# Nanobody variants against the Clp protease adapter ClpS

Target, ClpS from Verrucomicrobiota: MTSSSTQSQEKQKVRTATPWSVIVYDDPVNLMAYVTMVLIKIFGYNKSKAETLMLEIHNAGKSIVWAGEKEKAELYVQQLHSYQLQASLEKAD

Starting nanobody: QLQLVESGGGLVQAGGSMRLSCAASRNVIDLSVGWHRQAPGKQRELVAKIFDSSTWYADSVKGRFTISRDNTKNTVYLQMNSLKVEDTAVYYCAAVNSSSLELYWGQGTQVTVSS

Folding the sequences together gives this model.
Amino acid sequence: MTSSSTQSQEKQKVRTATPWSVIVYDDPVNLMAYVTMVLIKIFGYNKSKAETLMLEIHNAGKSIVWAGEKEKAELYVQQLHSYQLQASLEKAD
Amino acid sequence: QLQLVESGGGLVQAGGSMRLSCAASRNVIDLSVGWHRQAPGKQRELVAKIFDSSTWYADSVKGRFTISRDNTKNTVYLQMNSLKVEDTAVYYCAAVNSSSLELYWGQGTQVTVSS
Repeated sequence: MTSSSTQSQEKQKVRTATPWSVIVYDDPVNLMAYVTMVLIKIFGYNKSKAETLMLEIHNAGKSIVWAGEKEKAELYVQQLHSYQLQASLEKAD
Repeated sequence: QLQLVESGGGLVQAGGSMRLSCAASRNVIDLSVGWHRQAPGKQRELVAKIFDSSTWYADSVKGRFTISRDNTKNTVYLQMNSLKVEDTAVYYCAAVNSSSLELYWGQGTQVTVSS
């Protein structure tokens, strides 16, 4: 009873939105400290998480910085663009 | 505080050229400066940015637009060549001070490309 209802609710939560990834890309103009600050400002991350993501952007050329519903992901991409960062969204697996 | 004033917009025929200026109220050497544009009913998009000796361009303008900086005039330029009707937009400059990390916006200048 309870396990079936719990599994259904968890499965429904996972399936009610196809997750969309917000990706930030490195480019030769980016300032690492600025990228960190923008991630904190837009997403409310602590400094440690924002620095981890910034280093991934710098070292691997890109990072998934957020995932969730499409409309919110689109708003985050627009915000990232307004802070002069390169960003896109991609349907997550 | 940093103030940015765009100028140089106006009407130009397709295939023509135009240079936009973004005059800063202080030294531009420590600024990361970008040009954005917004066509009617469209989202604002970053088209070019410059910091130090590094530049970046959106694919839609690469090879046609050139961003440059004159530190003696505290001004960043956007040279736009081979203009197309789809380049019609309000163009905004924006700048980040590399120390304070604050973002500042200009007021915008209209560019209209006629066929």

The site combined two target loops, Asp27 to Leu31 and Gln84 to Gln86, with helical residues including Tyr34, Met37, Gln78, Ser82 and Tyr83. The starting binder's CDR2 met the loops, where its Lys49 formed a salt bridge with target Asp27. CDR3 lay against the helices, while framework His36 and Leu46 met target Gln84. Numbering is sequential along each chain and follows no antibody scheme.

All structures and binding outcomes described here were computed, not measured.

## Trial 1: W56Y and L101G

The predicted effect of W56Y with L101G was strongly negative. In the parent (the best design so far), Trp56 rested on target Gln86, and Leu101 on target Tyr34 and Met37. The variant could not be placed reliably. Glycine removed a hydrophobic side chain and may have loosened CDR3, but neither edit was tested alone.

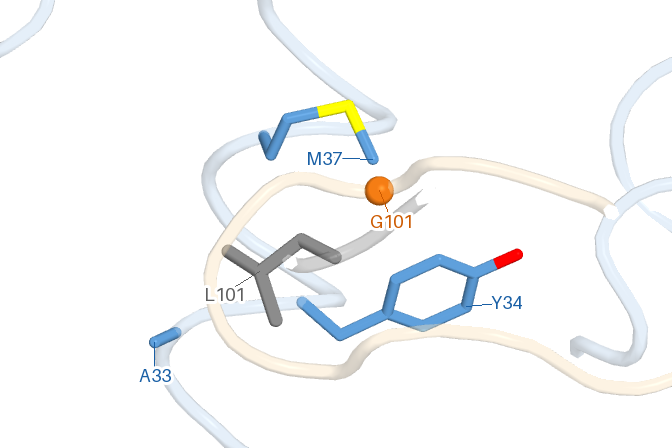
L101G overlaid on the parent's pose, with the old side chain gray, the new residue orange, and target Ala33, Tyr34 and Met37 blue. Each close-up shows one of several predicted models, with close polar atoms joined by dashes; a bond that most other predictions lack is treated as absent in the text.

## Trial 2: E102D and L103E

The CDR3 pair E102D and L103E was strongly disfavored by the calculation. Binder Glu102 had made no consistent contact, whereas Leu103 had lain against target Ser82 and Tyr83. No dependable pose emerged, plausibly because a carboxylate is costly to bury where leucine had fitted.

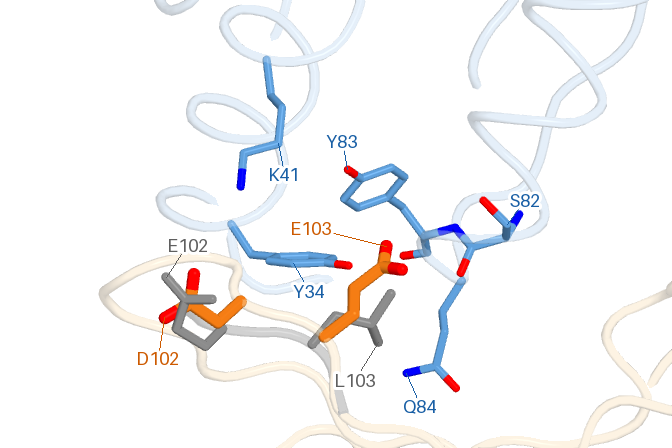
L103E and E102D overlaid on the parent's pose, with target Tyr34, Lys41, Ser82, Tyr83 and Gln84.

## Trial 3: V33Y and V96D

Together, V33Y and V96D were computed to be highly unfavorable. Val33 in CDR1 had grazed target Gln84, and Val96 in CDR3 had packed against target Tyr34. The variant's placement was uncertain. Added bulk, a charge beside the aromatic ring, or both could have been responsible.

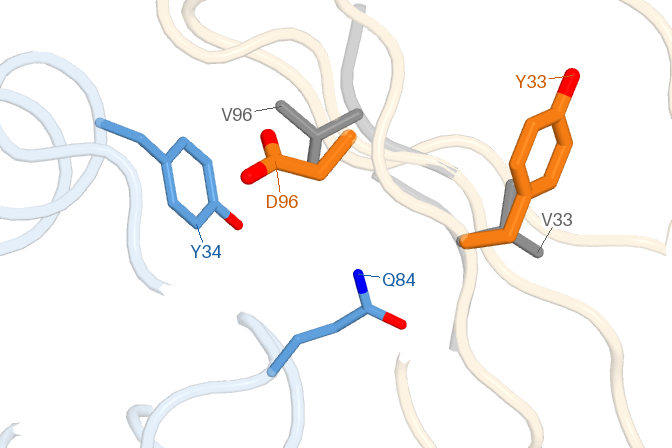
V96D and V33Y overlaid on the parent's pose, with target Tyr34 and Gln84.

## Trial 4: D52E and W56Y

In CDR2, D52E with W56Y had a negative predicted effect. Neither acid at binder position 52 held a lasting contact. Tyr56 replaced tryptophan's packing on target Gln86 with a hydrogen bond and leaned on target Asp27. Target Gln84 gained packing from binder Ala94 but lost it from Leu46. The new contacts may not have compensated for the smaller ring.

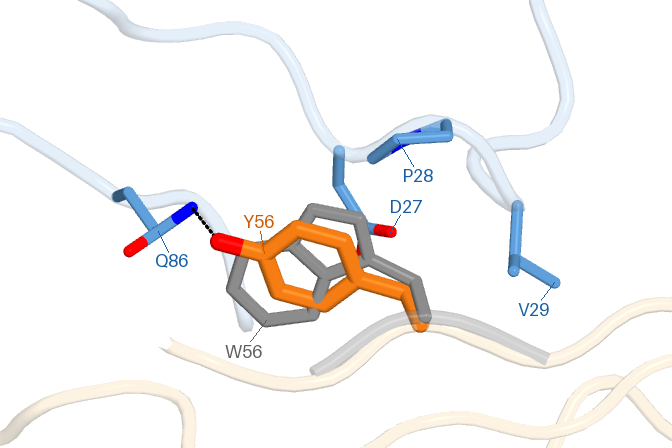
W56Y with target Asp27, Pro28, Val29 and Gln86, the parent overlaid on the variant's pose.

## Trial 5: S32I and D52R

The calculation favored S32I with D52R, and this variant became the parent. Ser32 in CDR1 had only brushed target Gln84. Ile32 packed against target Tyr34 and Gln84 and hydrogen-bonded to the latter through its backbone, while binder Val96 also reached Gln84. Position 52 still had no steady partner, so the added nonpolar packing was the likelier cause, although the charge reversal could have contributed.

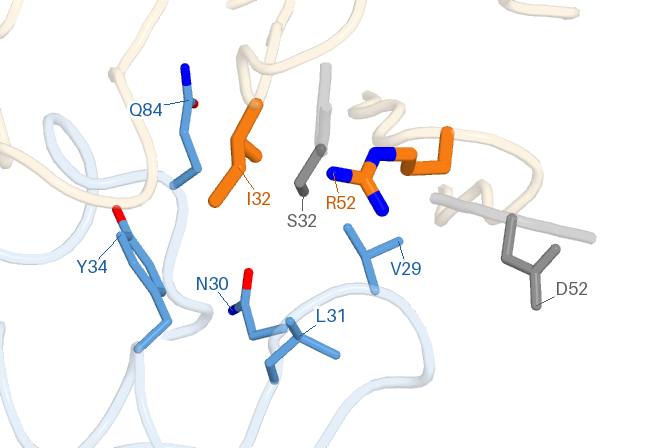
S32I and D52R with target Val29, Asn30, Leu31, Tyr34 and Gln84.

## Trial 6: I32L and S99D

Combining I32L with S99D was computed to be very unfavorable. The parent's Ile32 had engaged target Tyr34 and Gln84, while its Ser99 had skimmed target Met37. No reliable pose was found for the variant. Leucine's different branching may have fitted poorly, or aspartate may have been unwelcome near methionine.

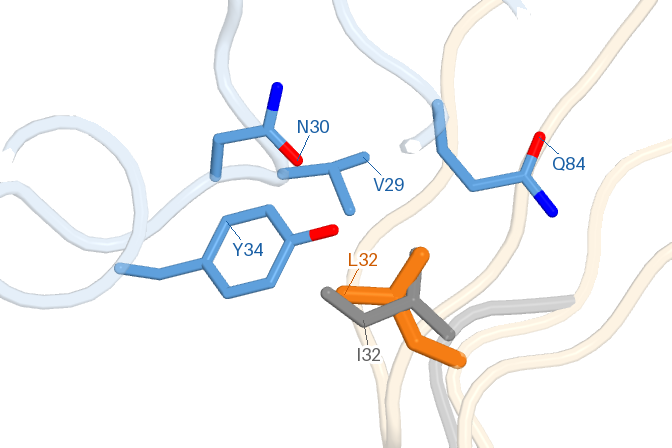
I32L overlaid on the parent's pose, with target Val29, Asn30, Tyr34 and Gln84.

## Trial 7: T55I and S98V

For T55I with S98V, the predicted effect was positive, and both edits were carried forward. Binder position 55 stayed in marginal contact with target Pro28 and Val29. In CDR3, Ser98 had scarcely reached target Tyr34 and Met37, whereas Val98 settled against target Leu31 and Tyr34. A small nonpolar group probably suited this hydrophobic patch better than a hydroxyl.

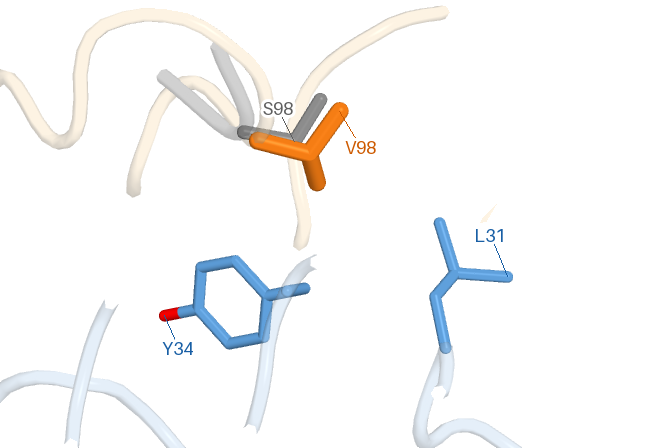
S98V with target Leu31 and Tyr34.

## Trial 8: V98S

The single reversion V98S was strongly disfavored by the calculation. Serine kept none of valine's packing on target Leu31 and Tyr34. Binder Phe51 also lost target Leu31, and binder Ser54 lost its hydrogen bond to the backbone of target Pro28. Because Ile55 remained in the binder, this trial isolated the value of Val98.

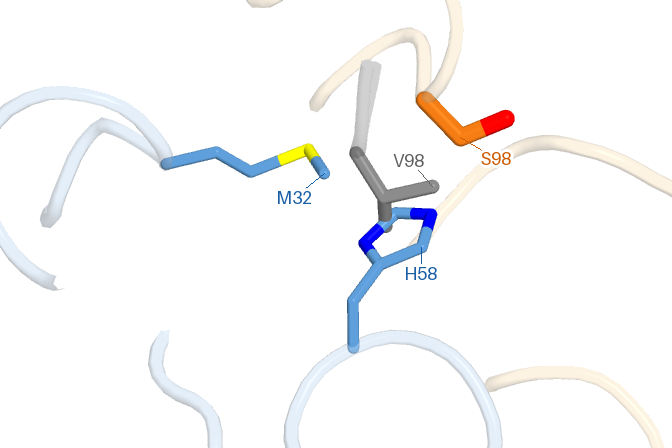
V98S with target Met32 and His58, the parent overlaid on the variant's pose.

## Trial 9: I32S and W56Y

Pairing I32S with W56Y had a large negative predicted effect. Binder Ser32 hydrogen-bonded to target Gln84 but gave up isoleucine's packing there and on target Tyr34. Tyr56 retained target Gln86 but not Asp27. Elsewhere, binder His36 and Gln43 lost hydrogen bonds and Lys49 lost packing on Gln84, although the Leu101 backbone gained a bond to target Tyr83. The new polar contacts appeared to be a poor exchange.

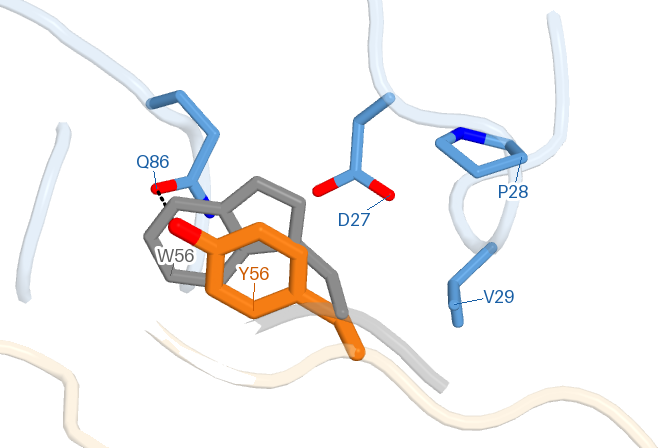
W56Y with target Asp27, Pro28, Val29 and Gln86.

## Trial 10: V96L

On its own, V96L was computed to be highly unfavorable. Leucine kept valine's contacts with target Tyr34 and Tyr83 and added Gln84. Binder Ile32 reached target Val29, but binder Leu103 lost Tyr83. The longer side chain may have crowded its neighbors, though the contacts did not readily explain so large a penalty.

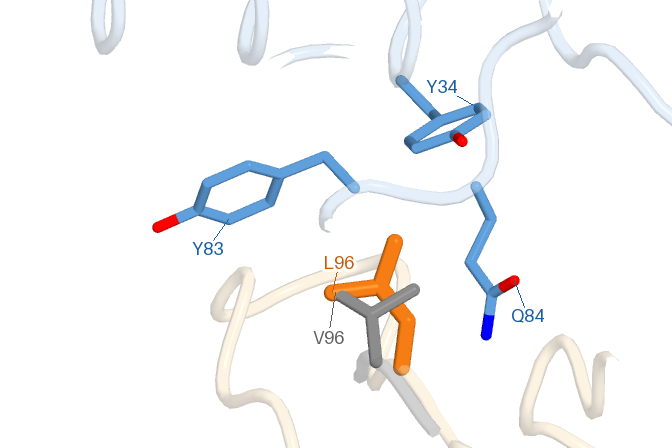
V96L with target Tyr34, Tyr83 and Gln84.

## Trial 11: W56V and A94I

The calculation disfavored W56V with A94I. Val56 lay against target Asp27, Pro28 and Val29, without tryptophan's packing and hydrogen bond at Gln86. Ile94 in CDR3 simply kept alanine's backbone bond to target Gln84. Binder Arg44 gained a hydrogen bond to target Ser82, while binder Leu46 and Ser54 lost contacts. Leaving Gln86 uncovered was a plausible cost.

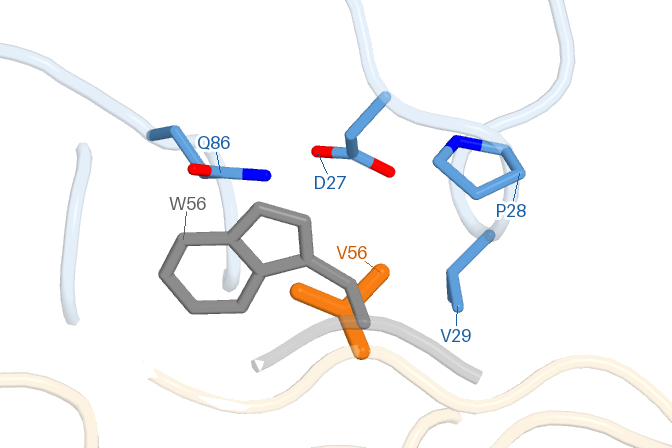
W56V with target Asp27, Pro28, Val29 and Gln86.

## Trial 12: G34T and S54D

The predicted effect of G34T with S54D was strongly negative. Gly34 in CDR1 had hardly met target Gln84. Threonine packed against it and hydrogen-bonded to it, while binder His36 lost its own bond to that glutamine and Lys49 lost its packing there. Binder Asp54 kept target Val29 but lacked serine's bond to the Pro28 backbone. Threonine may have displaced better partners, and aspartate cannot replace a hydroxyl as a donor.

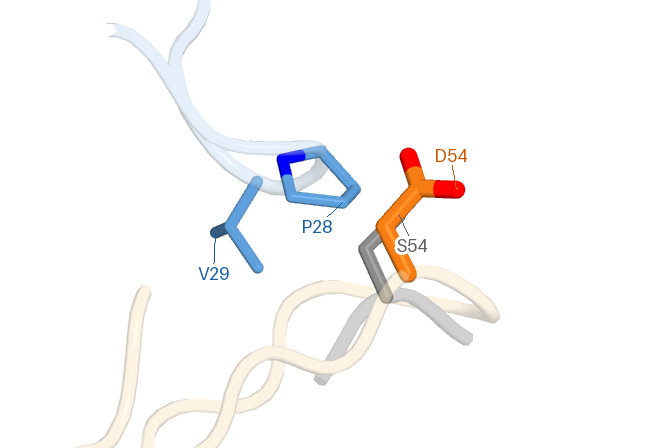
S54D with target Pro28 and Val29.

## Trial 13: W56Q

W56Q alone was heavily disfavored by the calculation. Glutamine preserved the contact with target Asp27 and the hydrogen bond to target Gln86, but not the packing on Gln86. Binder Gln43 also lost its bond to target Gln78. This suggested that tryptophan's broad ring mattered beyond its hydrogen bonding.

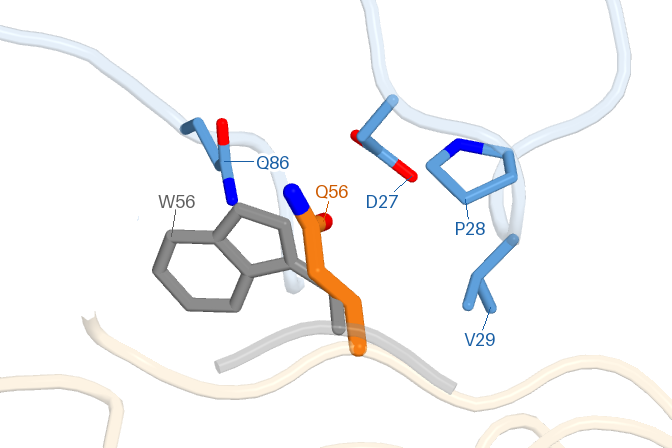
W56Q with target Asp27, Pro28, Val29 and Gln86.

## Trial 14: A94L and S99Y

A94L with S99Y was computed to be roughly neutral, and the parent was retained. Binder position 94 still bonded to target Gln84 through its backbone, and Tyr99, like serine, only grazed target Met37. Binder Ile32 regained a backbone bond to Gln84, but neither larger side chain found new packing.

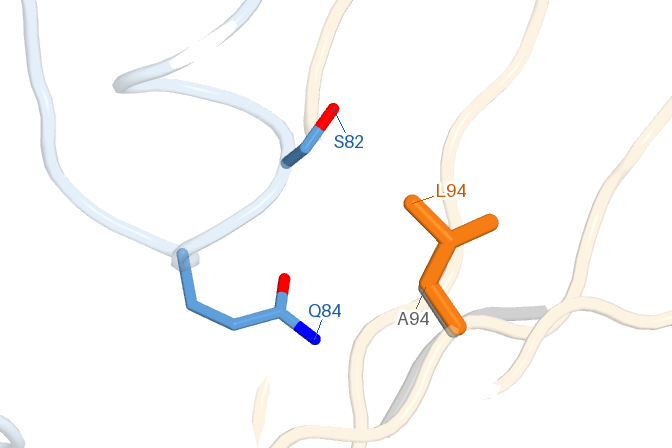
A94L with target Ser82 and Gln84.

## Trial 15: G34A and I55V

The calculation strongly disfavored G34A with I55V. Binder Ala34 packed against target Leu31, where glycine had only brushed Gln84, and Val55 lost isoleucine's faint contact with target Pro28 and Val29. The backbone bond from binder Ala94 to target Gln84 also disappeared. As in trial 12, a side chain at position 34 may have disturbed the fit around Gln84, but neither trial isolated it.

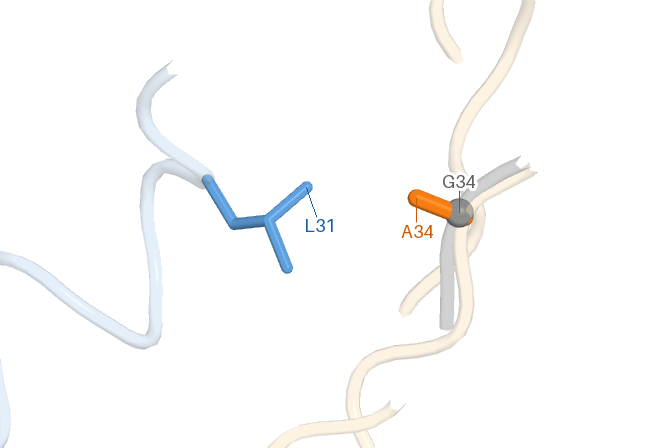
G34A with target Leu31, the parent overlaid on the variant's pose.

## Trial 16: L31Y

L31Y, in the binder's CDR1, had a positive predicted effect and was kept. Neither leucine nor tyrosine touched the target consistently, but neighboring Ile32 regained its backbone hydrogen bond to target Gln84. Tyrosine may have influenced the loop's shape. The same bond appeared without benefit in trial 14, however, so the contacts left the gain largely unexplained.

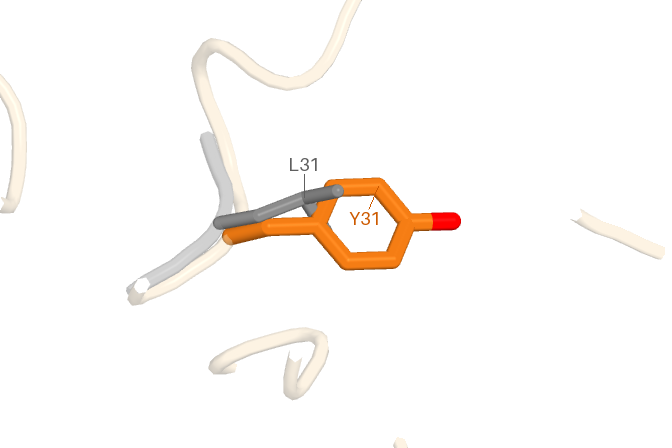
L31Y, with no target residue near enough to be drawn.

## The design with L31Y, S32I, D52R, T55I and S98V

The trial 16 variant ranked highest. It was computed to be far more favorable than the start, with a confidently predicted interface.

Final sequence: QLQLVESGGGLVQAGGSMRLSCAASRNVIDYIVGWHRQAPGKQRELVAKIFRSSIWYADSVKGRFTISRDNTKNTVYLQMNSLKVEDTAVYYCAAVNVSSLELYWGQGTQVTVSS

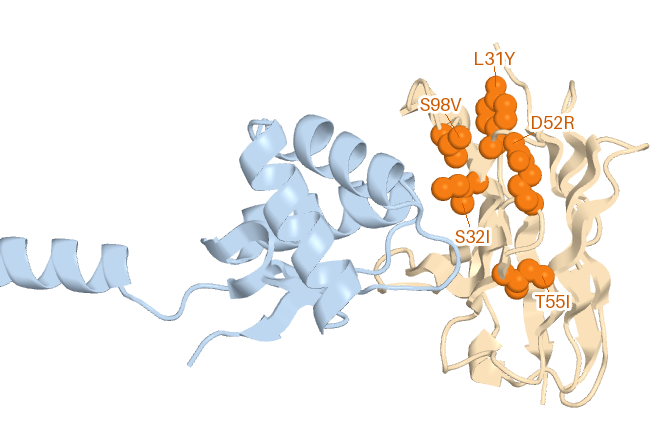
The whole final complex, with the target pale blue, the binder pale orange and side chains that differ from the start as orange spheres.

## What this target wants from a binder

The predictions favored compact, branched hydrophobic side chains around target Tyr34, supplied by binder Ile32, Val96 and Val98. Single edits supported both valines, while the case for Ile32 rested on paired edits. Binder Leu101 and Leu103 extended this packing along the helices, and tryptophan was preferred at position 56, against target Asp27 and Gln86.

Target Gln84 was the polar center of the modelled interface, hydrogen-bonded by binder His36, Lys49 and the backbones of Ile32 and Ala94. The salt bridge from Lys49 to target Asp27 was present in the final design, although neither Lys49 nor His36 was ever varied. Away from direct contact, tyrosine was favored over leucine at binder position 31.

The predictions argued most clearly against binder Leu96, Ser98 and Gln56. Paired edits also cautioned against acids at positions 96 and 103, glycine at 101 and replacing Gly34. Extra contacts alone did not ensure better predicted binding, particularly when existing ones were lost.